Designing a nanobody against an archaeal Pcc1-like subunit

The target is a Pcc1-like subunit of the archaeal KEOPS complex, an assembly involved in tRNA modification. The site lies mainly on its beta strands, where exposed backbone and aromatic side chains sit among charged residues.

Target sequence: MKKAKIEIVFDCEEEAKLVENSVKPEVRDNVPKSKVGMQRESNLLFLFIESEDVSSLRAACNSYLKWVDTVIRLRREMENLRKTTSL

Starting design, a nanobody of 119 residues: QVQLAETGGGLVQPGGARTLSCAASESVEFFNIMGWYRQAPGKPRELVAEITLSGSTNYGDSLKGRFTISRDNAANTVNLQMNNLAPEDTALYYCNARKLWISGPEDYWGQGTQVTVSS

Backbone model:
Amino acid sequence: MKKAKIEIVFDCEEEAKLVENSVKPEVRDNVPKSKVGMQRESNLLFLFIESEDVSSLRAACNSYLKWVDTVIRLRREMENLRKTTSL
Amino acid sequence: QVQLAETGGGLVQPGGARTLSCAASESVEFFNIMGWYRQAPGKPRELVAEITLSGSTNYGDSLKGRFTISRDNAANTVNLQMNNLAPEDTALYYCNARKLWISGPEDYWGQGTQVTVSS
Repeated sequence: MKKAKIEIVFDCEEEAKLVENSVKPEVRDNVPKSKVGMQRESNLLFLFIESEDVSSLRAACNSYLKWVDTVIRLRREMENLRKTTSL
Repeated sequence: QVQLAETGGGLVQPGGARTLSCAASESVEFFNIMGWYRQAPGKPRELVAEITLSGSTNYGDSLKGRFTISRDNAANTVNLQMNNLAPEDTALYYCNARKLWISGPEDYWGQGTQVTVSS
């Protein structure tokens, strides 16, 4: 059993909440051979991954970080659209 | 299997102090929450204190600021400092560790250590 703990520091609690709520449903459906946990504390998000081997651990870590990145990019795109429509 | 071992229980006089320690068979840094619970005879088990990975703490309502929880990563323990003990603090004190998987939480419990406050 191989383990990883990833701590992500966000700019604010609201961003961490958005990422937690957006990523949590996707995580449980997508990575075989791994157990995944997610816990937010203020602007901190902890990801916990236990996998059968190093290859599965690497794949799980990459998948979850990709989802986090996707959510952050979408938030920034939504913010840009609001600025455009507000004048 | 995760193992939790409590130490530091025993007989103490009213007004006294005592430190309970919980040693874990794996790194305490891989539990989302660790804490202490207690159960007095004929009463339900109740939260005493818990600590998160960021170091945030939560205490049971009845403790009146007399207890402090801390995590010692070097010793791989979670400790409960108890001050100004009274007979109502007499109980079996249990260590708890929790992993918060998306698939569901996992709880681990120690066997407990008895604290007895004599009158």

Residues are numbered sequentially along each chain, without an antibody numbering scheme. All structures and binding effects here are computational predictions, with no experimental measurements behind them.

At the start, the binder's CDR1 lies against the target's Lys3 to Lys5 and Gln39, CDR2 meets Glu41, Phe46 and Phe48, and CDR3 covers Lys35 to Gly37 and Glu50. Each mutant carries one edit and is compared with the parent, meaning the best design up to that point.

The S103T mutant, in CDR3, is expected to bind about as well as the parent. The binder's Ser103 has no lasting contact, and threonine only grazes the target's Arg28, while the neighboring binder residue Ile102 loses its side-chain contact with Val36. The extra methyl group appears to offer little, and serine stays.

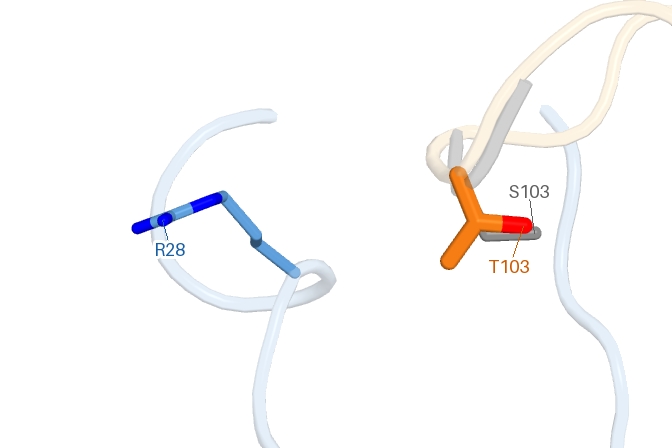
S103T beside the target's Arg28, with the old side chain in gray, the new one in orange and target residues in blue. Throughout, dashed lines are the polar contacts of just the one model drawn; only those that persist from model to model count as bonds in the text.

E26G, in CDR1, is disfavored by the calculation. The binder's Glu26 forms a salt bridge with the target's Lys3, though it also sits near the like-charged Glu50. Glycine makes no steady contact. The binder's Glu29 takes over both charge interactions but gives up its backbone hydrogen bond to the target's Lys5, so the rearranged loop seems an incomplete replacement. Glu26 is retained.

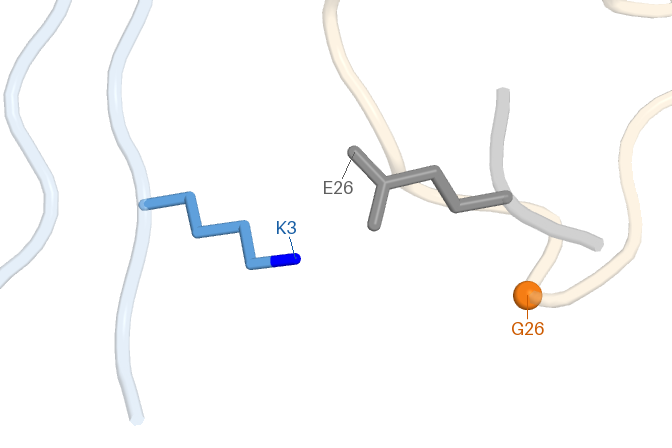
E26G with the target's Lys3.

With I102V in CDR3, the calculation shows no real preference. Valine preserves the backbone-to-backbone hydrogen bond with the target's Val36 and still touches Lys24 and Val27, but lacks isoleucine's packing against Arg28 and Val36. The backbone pairing may matter more than the side chain's reach. The parent keeps isoleucine.

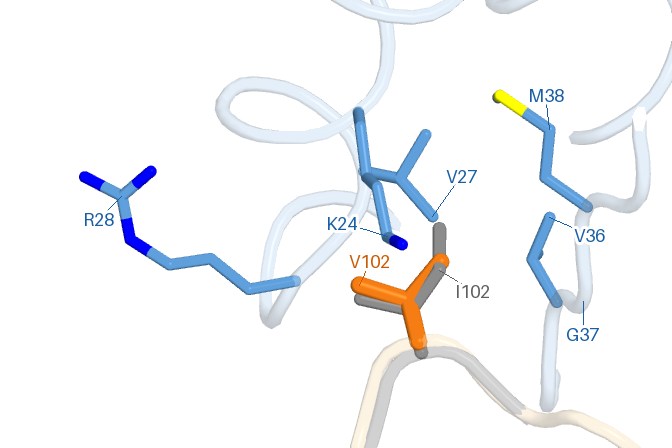
I102V among the target's Lys24, Val27, Arg28 and Val36.

The CDR3 mutant W101I is expected to be a much weaker binder. The binder's Trp101 spreads across the target's Lys35, Val36, Gly37, Phe48 and Glu50, whereas isoleucine reaches only Val36. Because Gly37 has no side chain, it probably leaves room for a flat ring to lie close to the strand. New contacts from the binder's Leu100 and Ile102 around the target's Met38 do not compensate, and tryptophan stays.

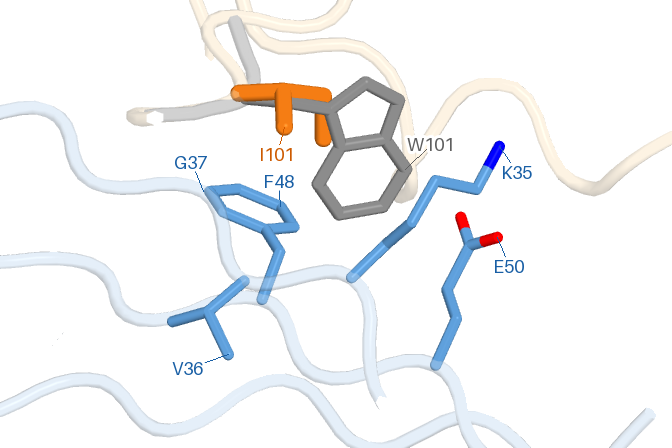
W101I with the target's Lys35, Val36, Gly37, Phe48 and Glu50.

L53A, in CDR2, is favored by the calculation and becomes the parent. Like leucine, alanine touches the target's Phe46 and Phe48, although the backbone hydrogen bond from this position to Glu41 is absent in this model. Elsewhere in the binder, Ser54 gains contact with Phe46, Ser56 hydrogen-bonds to Glu41, and Ile102 reaches Met38. In this setting the smaller side chain may let the loops settle differently.

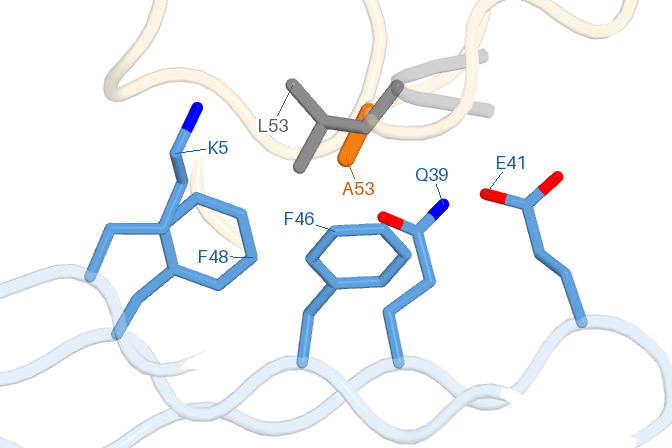
L53A near the target's Glu41, Phe46 and Phe48.

The calculation strongly disfavors F30D in CDR1. The binder's Phe30 rests along the target's Lys3, Ala4 and Lys5. Aspartate trades that broad contact for a salt bridge with Lys3, and the binder's Ser54 loses a backbone hydrogen bond to Glu41. Lysines have long hydrocarbon stems, and covering these seems worth more here than pairing with a charged tip. The edit is dropped.

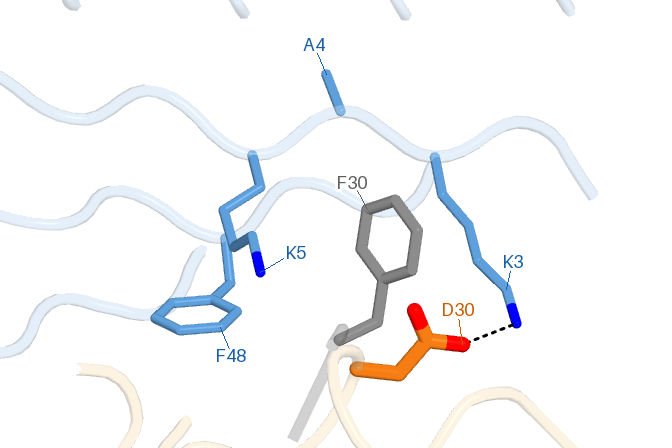
F30D against the target's Lys3, Ala4 and Lys5.

W101T is expected to be a far weaker binder than the parent. The mutant cannot be placed reliably on the target, so there are no new contacts to interpret. Threonine is small and branched, and presumably cannot cover the surface that tryptophan spans between the target's Gly37 and Phe48. It is not carried forward.

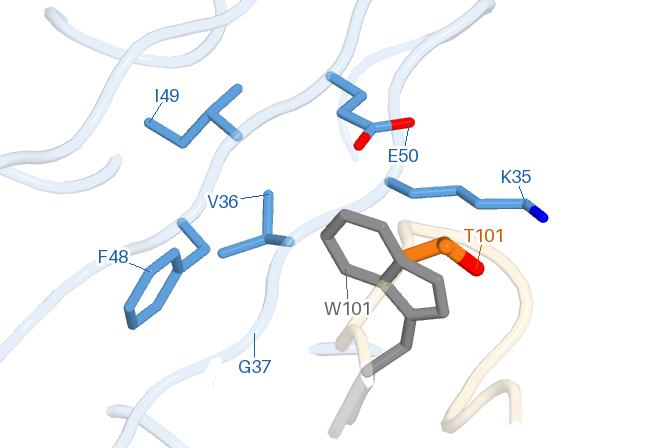
W101T laid onto the parent's pose, with the target's Lys35, Gly37, Phe48 and Glu50.

W101R is also heavily disfavored by the calculation, again without a dependable binding geometry. Arginine is long and could in principle pair with the target's Glu50, but it would also bring a positive charge near Lys35. Together, the substitutions at this position suggest a need for a broad aromatic surface that neither greasiness nor length alone supplies. Trp101 remains.

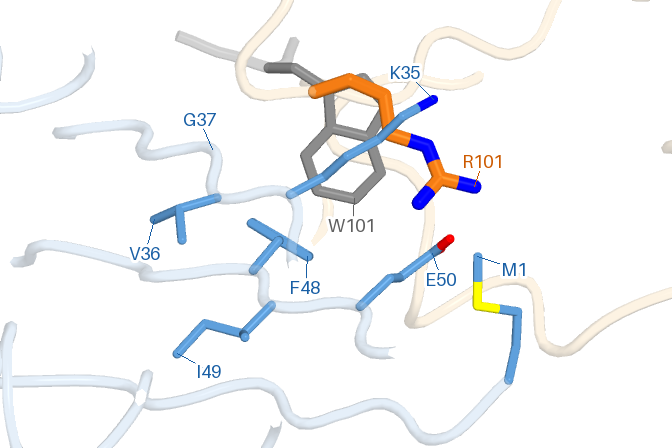
W101R laid onto the parent's pose, with the target's Lys35, Gly37, Phe48 and Glu50.

K99I, in CDR3, gives a mutant expected to be a much weaker binder. The binder's Lys99 forms a salt bridge with the target's Glu50 despite lying near Lys3, and isoleucine makes no steady contact. The binder also loses the Glu29 salt bridge to Lys5 and the Asn32 backbone hydrogen bond to Gln39. Gains at the binder's Leu100 and Ile102 apparently cannot offset these losses, so lysine stays.

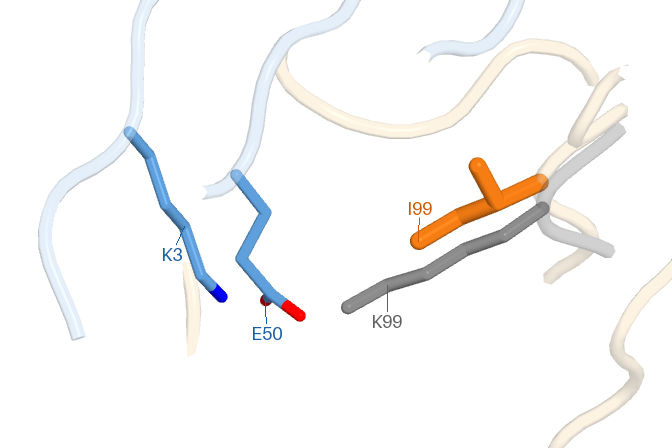
K99I with the target's Lys3 and Glu50.

The CDR1 edit N32E is disfavored by the calculation. The binder's Asn32 touches the target's Phe48 and has a backbone hydrogen bond with Gln39. Glutamate lies against both residues but lacks that bond, and the binder also loses the Ser54 backbone bond to Glu41 and the Ile102 contact with Met38. A longer, charged side chain may fit poorly here. The parent is unchanged.

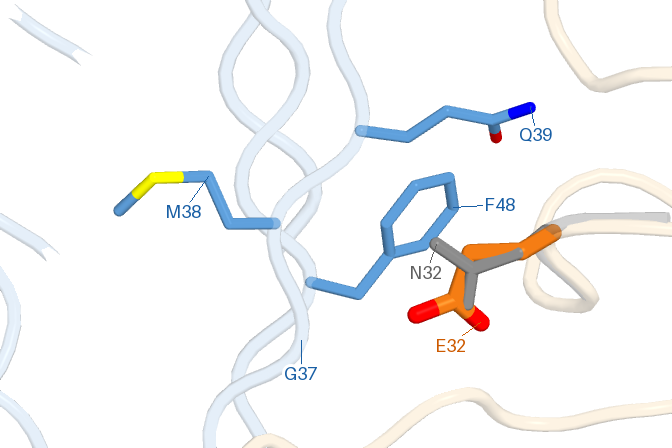
N32E beside the target's Gln39 and Phe48.

F30I is expected to be a weaker binder, and phenylalanine is kept. Isoleucine holds on to the target's Lys3 but no longer covers Ala4 or Lys5. The penalty is smaller than with aspartate, which suggests that nonpolar character helps at this position and that the ring's reach along the strand adds more.

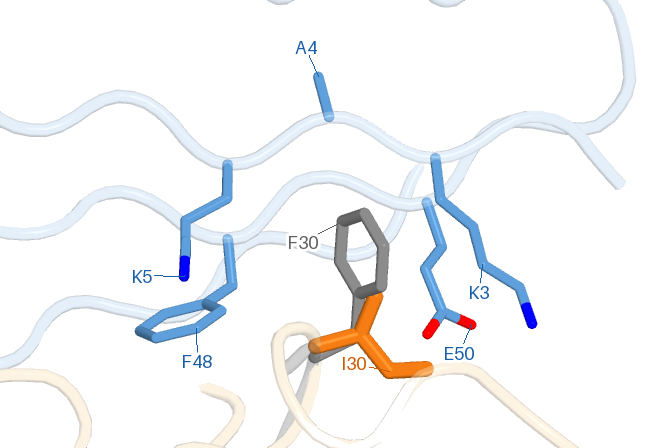
F30I against the target's Lys3, Ala4 and Lys5.

N32S is expected to be a stronger binder and becomes the parent, carrying L53A with it. Serine preserves the backbone hydrogen bond with the target's Gln39 and gives up asparagine's contact with Phe48. No new contact explains the gain. Alongside the glutamate result, it suggests that a small, uncharged residue is easier to accommodate.

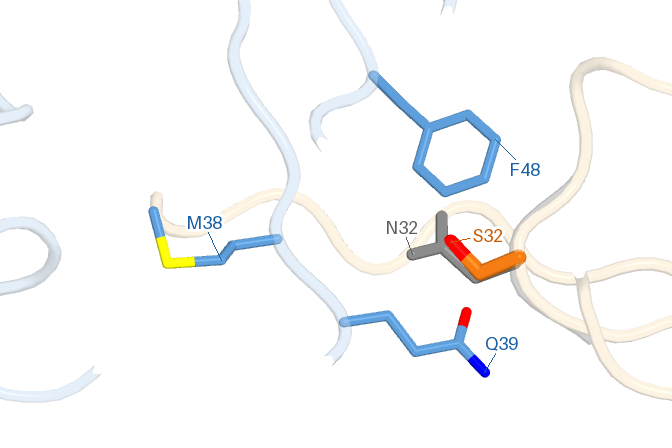
N32S near the target's Met38, Gln39 and Phe48.

The calculation favors L100P in CDR3, and this mutant takes over as parent. The binder's Leu100 only brushes the target's Gly37 and Met38. Proline sits firmly against both, reaches Phe48 and makes a backbone-to-backbone hydrogen bond with Met38. Proline has no amide hydrogen, so it must bond through its carbonyl, which its ring may help hold in position. The binder's Ser32 exchanges its hydrogen bond for packing against Gln39 and Phe48, and Glu29 loses its salt bridge to Lys5.

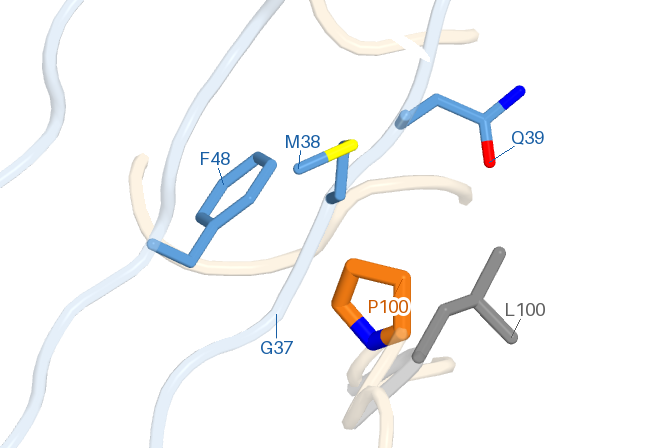
L100P with the target's Gly37, Met38 and Phe48.

E29P, in CDR1, is strongly disfavored by the calculation, and its placement on the target is uncertain. In the parent, the binder's Glu29 has a backbone hydrogen bond with the target's Lys5. Proline removes an amide hydrogen and restricts the backbone, either of which could disrupt that bond or the loop around it. Glu29 stays.

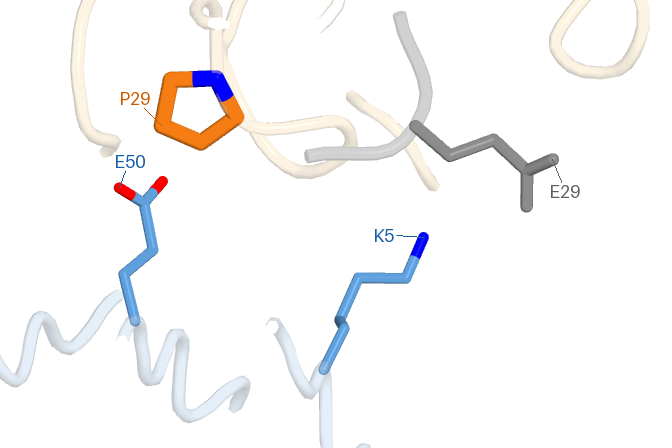
E29P laid onto the parent's pose, with the target's Lys5 and Glu50.

The reversion A53L leaves predicted binding about level with the parent. Both residues make a backbone hydrogen bond to the target's Glu41 and touch Phe46. Leucine adds Phe48, while the binder's Ser54 shifts its packing from Phe46 to Glu41. Alanine's earlier advantage thus seems to depend on the surrounding sequence, which now includes N32S and L100P. Alanine is kept.

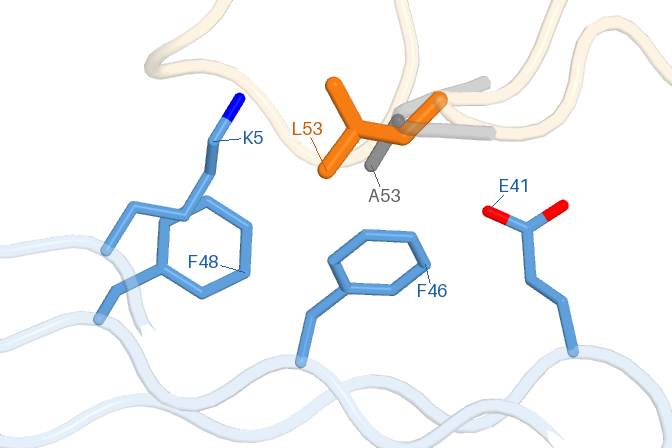
A53L near the target's Glu41, Phe46 and Phe48.

S54G, in CDR2, is neither favored nor disfavored by the calculation. Glycine keeps the backbone hydrogen bond to the target's Glu41 but loses serine's side-chain bond to it and the contact with Phe46. Meanwhile the binder regains the Glu29 salt bridge to Lys5 and the Ser32 backbone bond to Gln39. These changes may roughly cancel, and serine remains.

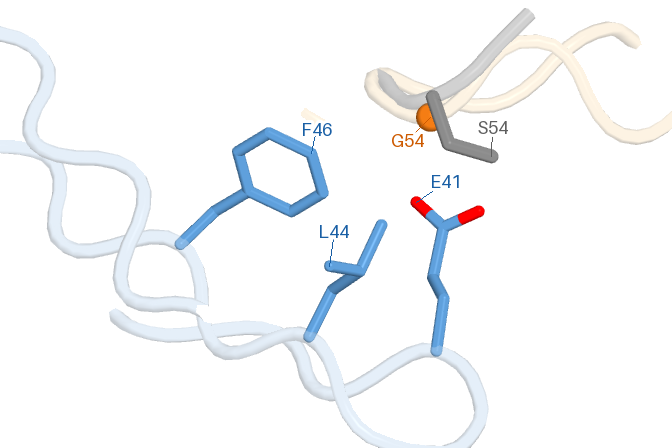
S54G with the target's Glu41, Leu44 and Phe46.

K99E is expected to be a weaker binder and is set aside. The binder's Lys99 lies against the target's Glu50 and forms a salt bridge with it. Glutamate finds no steady partner, not even the target's Lys3, and the binder's Glu106 loses its salt bridge to Lys35. Losing the Glu50 pairing is the likely cost shared with K99I, though the contacts do not clearly explain why isoleucine, in an earlier parent, has the larger penalty.

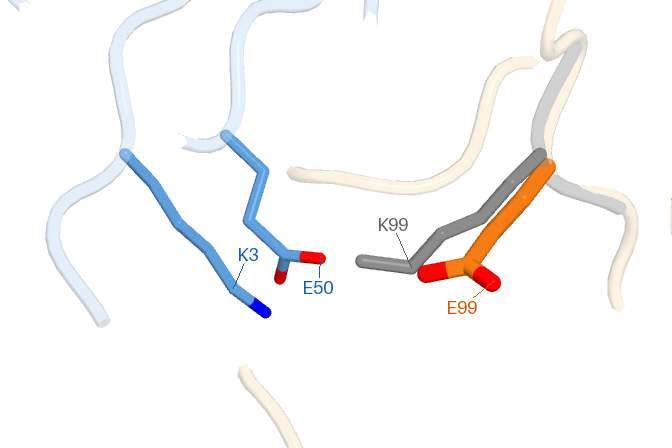
K99E with the target's Lys3 and Glu50.

The S103Y mutant is expected to bind much like the parent. Where serine makes no lasting contact, tyrosine lies against the target's Arg28. The binder's Ile102 gains contact with Val27, but its Glu106 loses the salt bridge to Lys35. As with threonine, reaching Arg28 brings no net benefit, and the edit is not adopted.

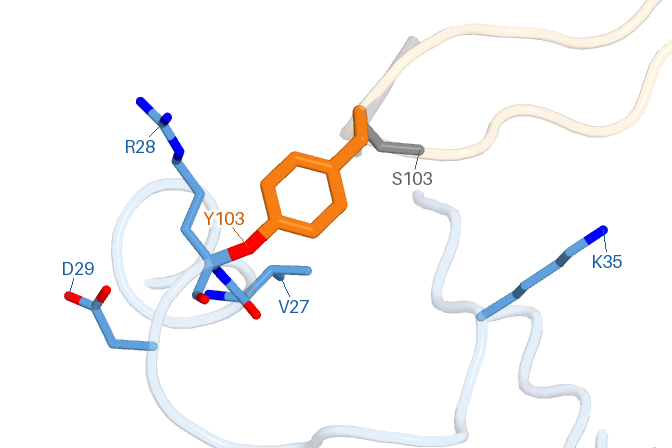
S103Y near the target's Val27, Arg28 and Lys35.

The best design overall combines N32S, L53A and L100P. It is expected to be a much stronger binder than the starting design, and its interface is predicted with confidence.

Final sequence: QVQLAETGGGLVQPGGARTLSCAASESVEFFSIMGWYRQAPGKPRELVAEITASGSTNYGDSLKGRFTISRDNAANTVNLQMNNLAPEDTALYYCNARKPWISGPEDYWGQGTQVTVSS

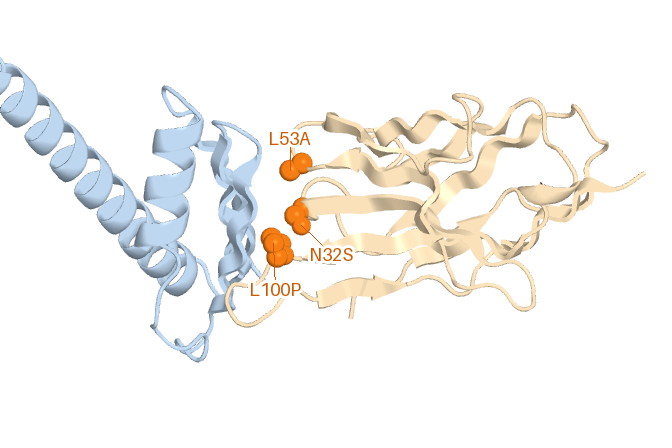
The final complex, with the target in pale blue, the binder in pale orange and side chains that differ from the start as orange spheres.

Against this target, the predictions favor broad aromatic side chains at two binder positions: Trp101 over the target's Gly37 and Phe48, and Phe30 along Lys3 to Lys5. They also favor backbone pairing with the target's Val36 and Met38, supplied by isoleucine or valine at binder position 102 and proline at 100. The preferred charges are the binder's Lys99 facing Glu50 and its Glu26 facing Lys3, and a small, neutral serine suits position 32. CDR2 holds the target's Glu41 through hydrogen bonds and tolerates some variation at positions 53 and 54, while the changes tried at 103 make little difference.

The predictions argue against replacing either aromatic ring with a smaller or charged side chain, removing or reversing the charge at binder position 99, and placing glycine at 26 or glutamate at 32. Proline is favored at 100 but best avoided at 29, where the binder makes a backbone hydrogen bond to the target's Lys5.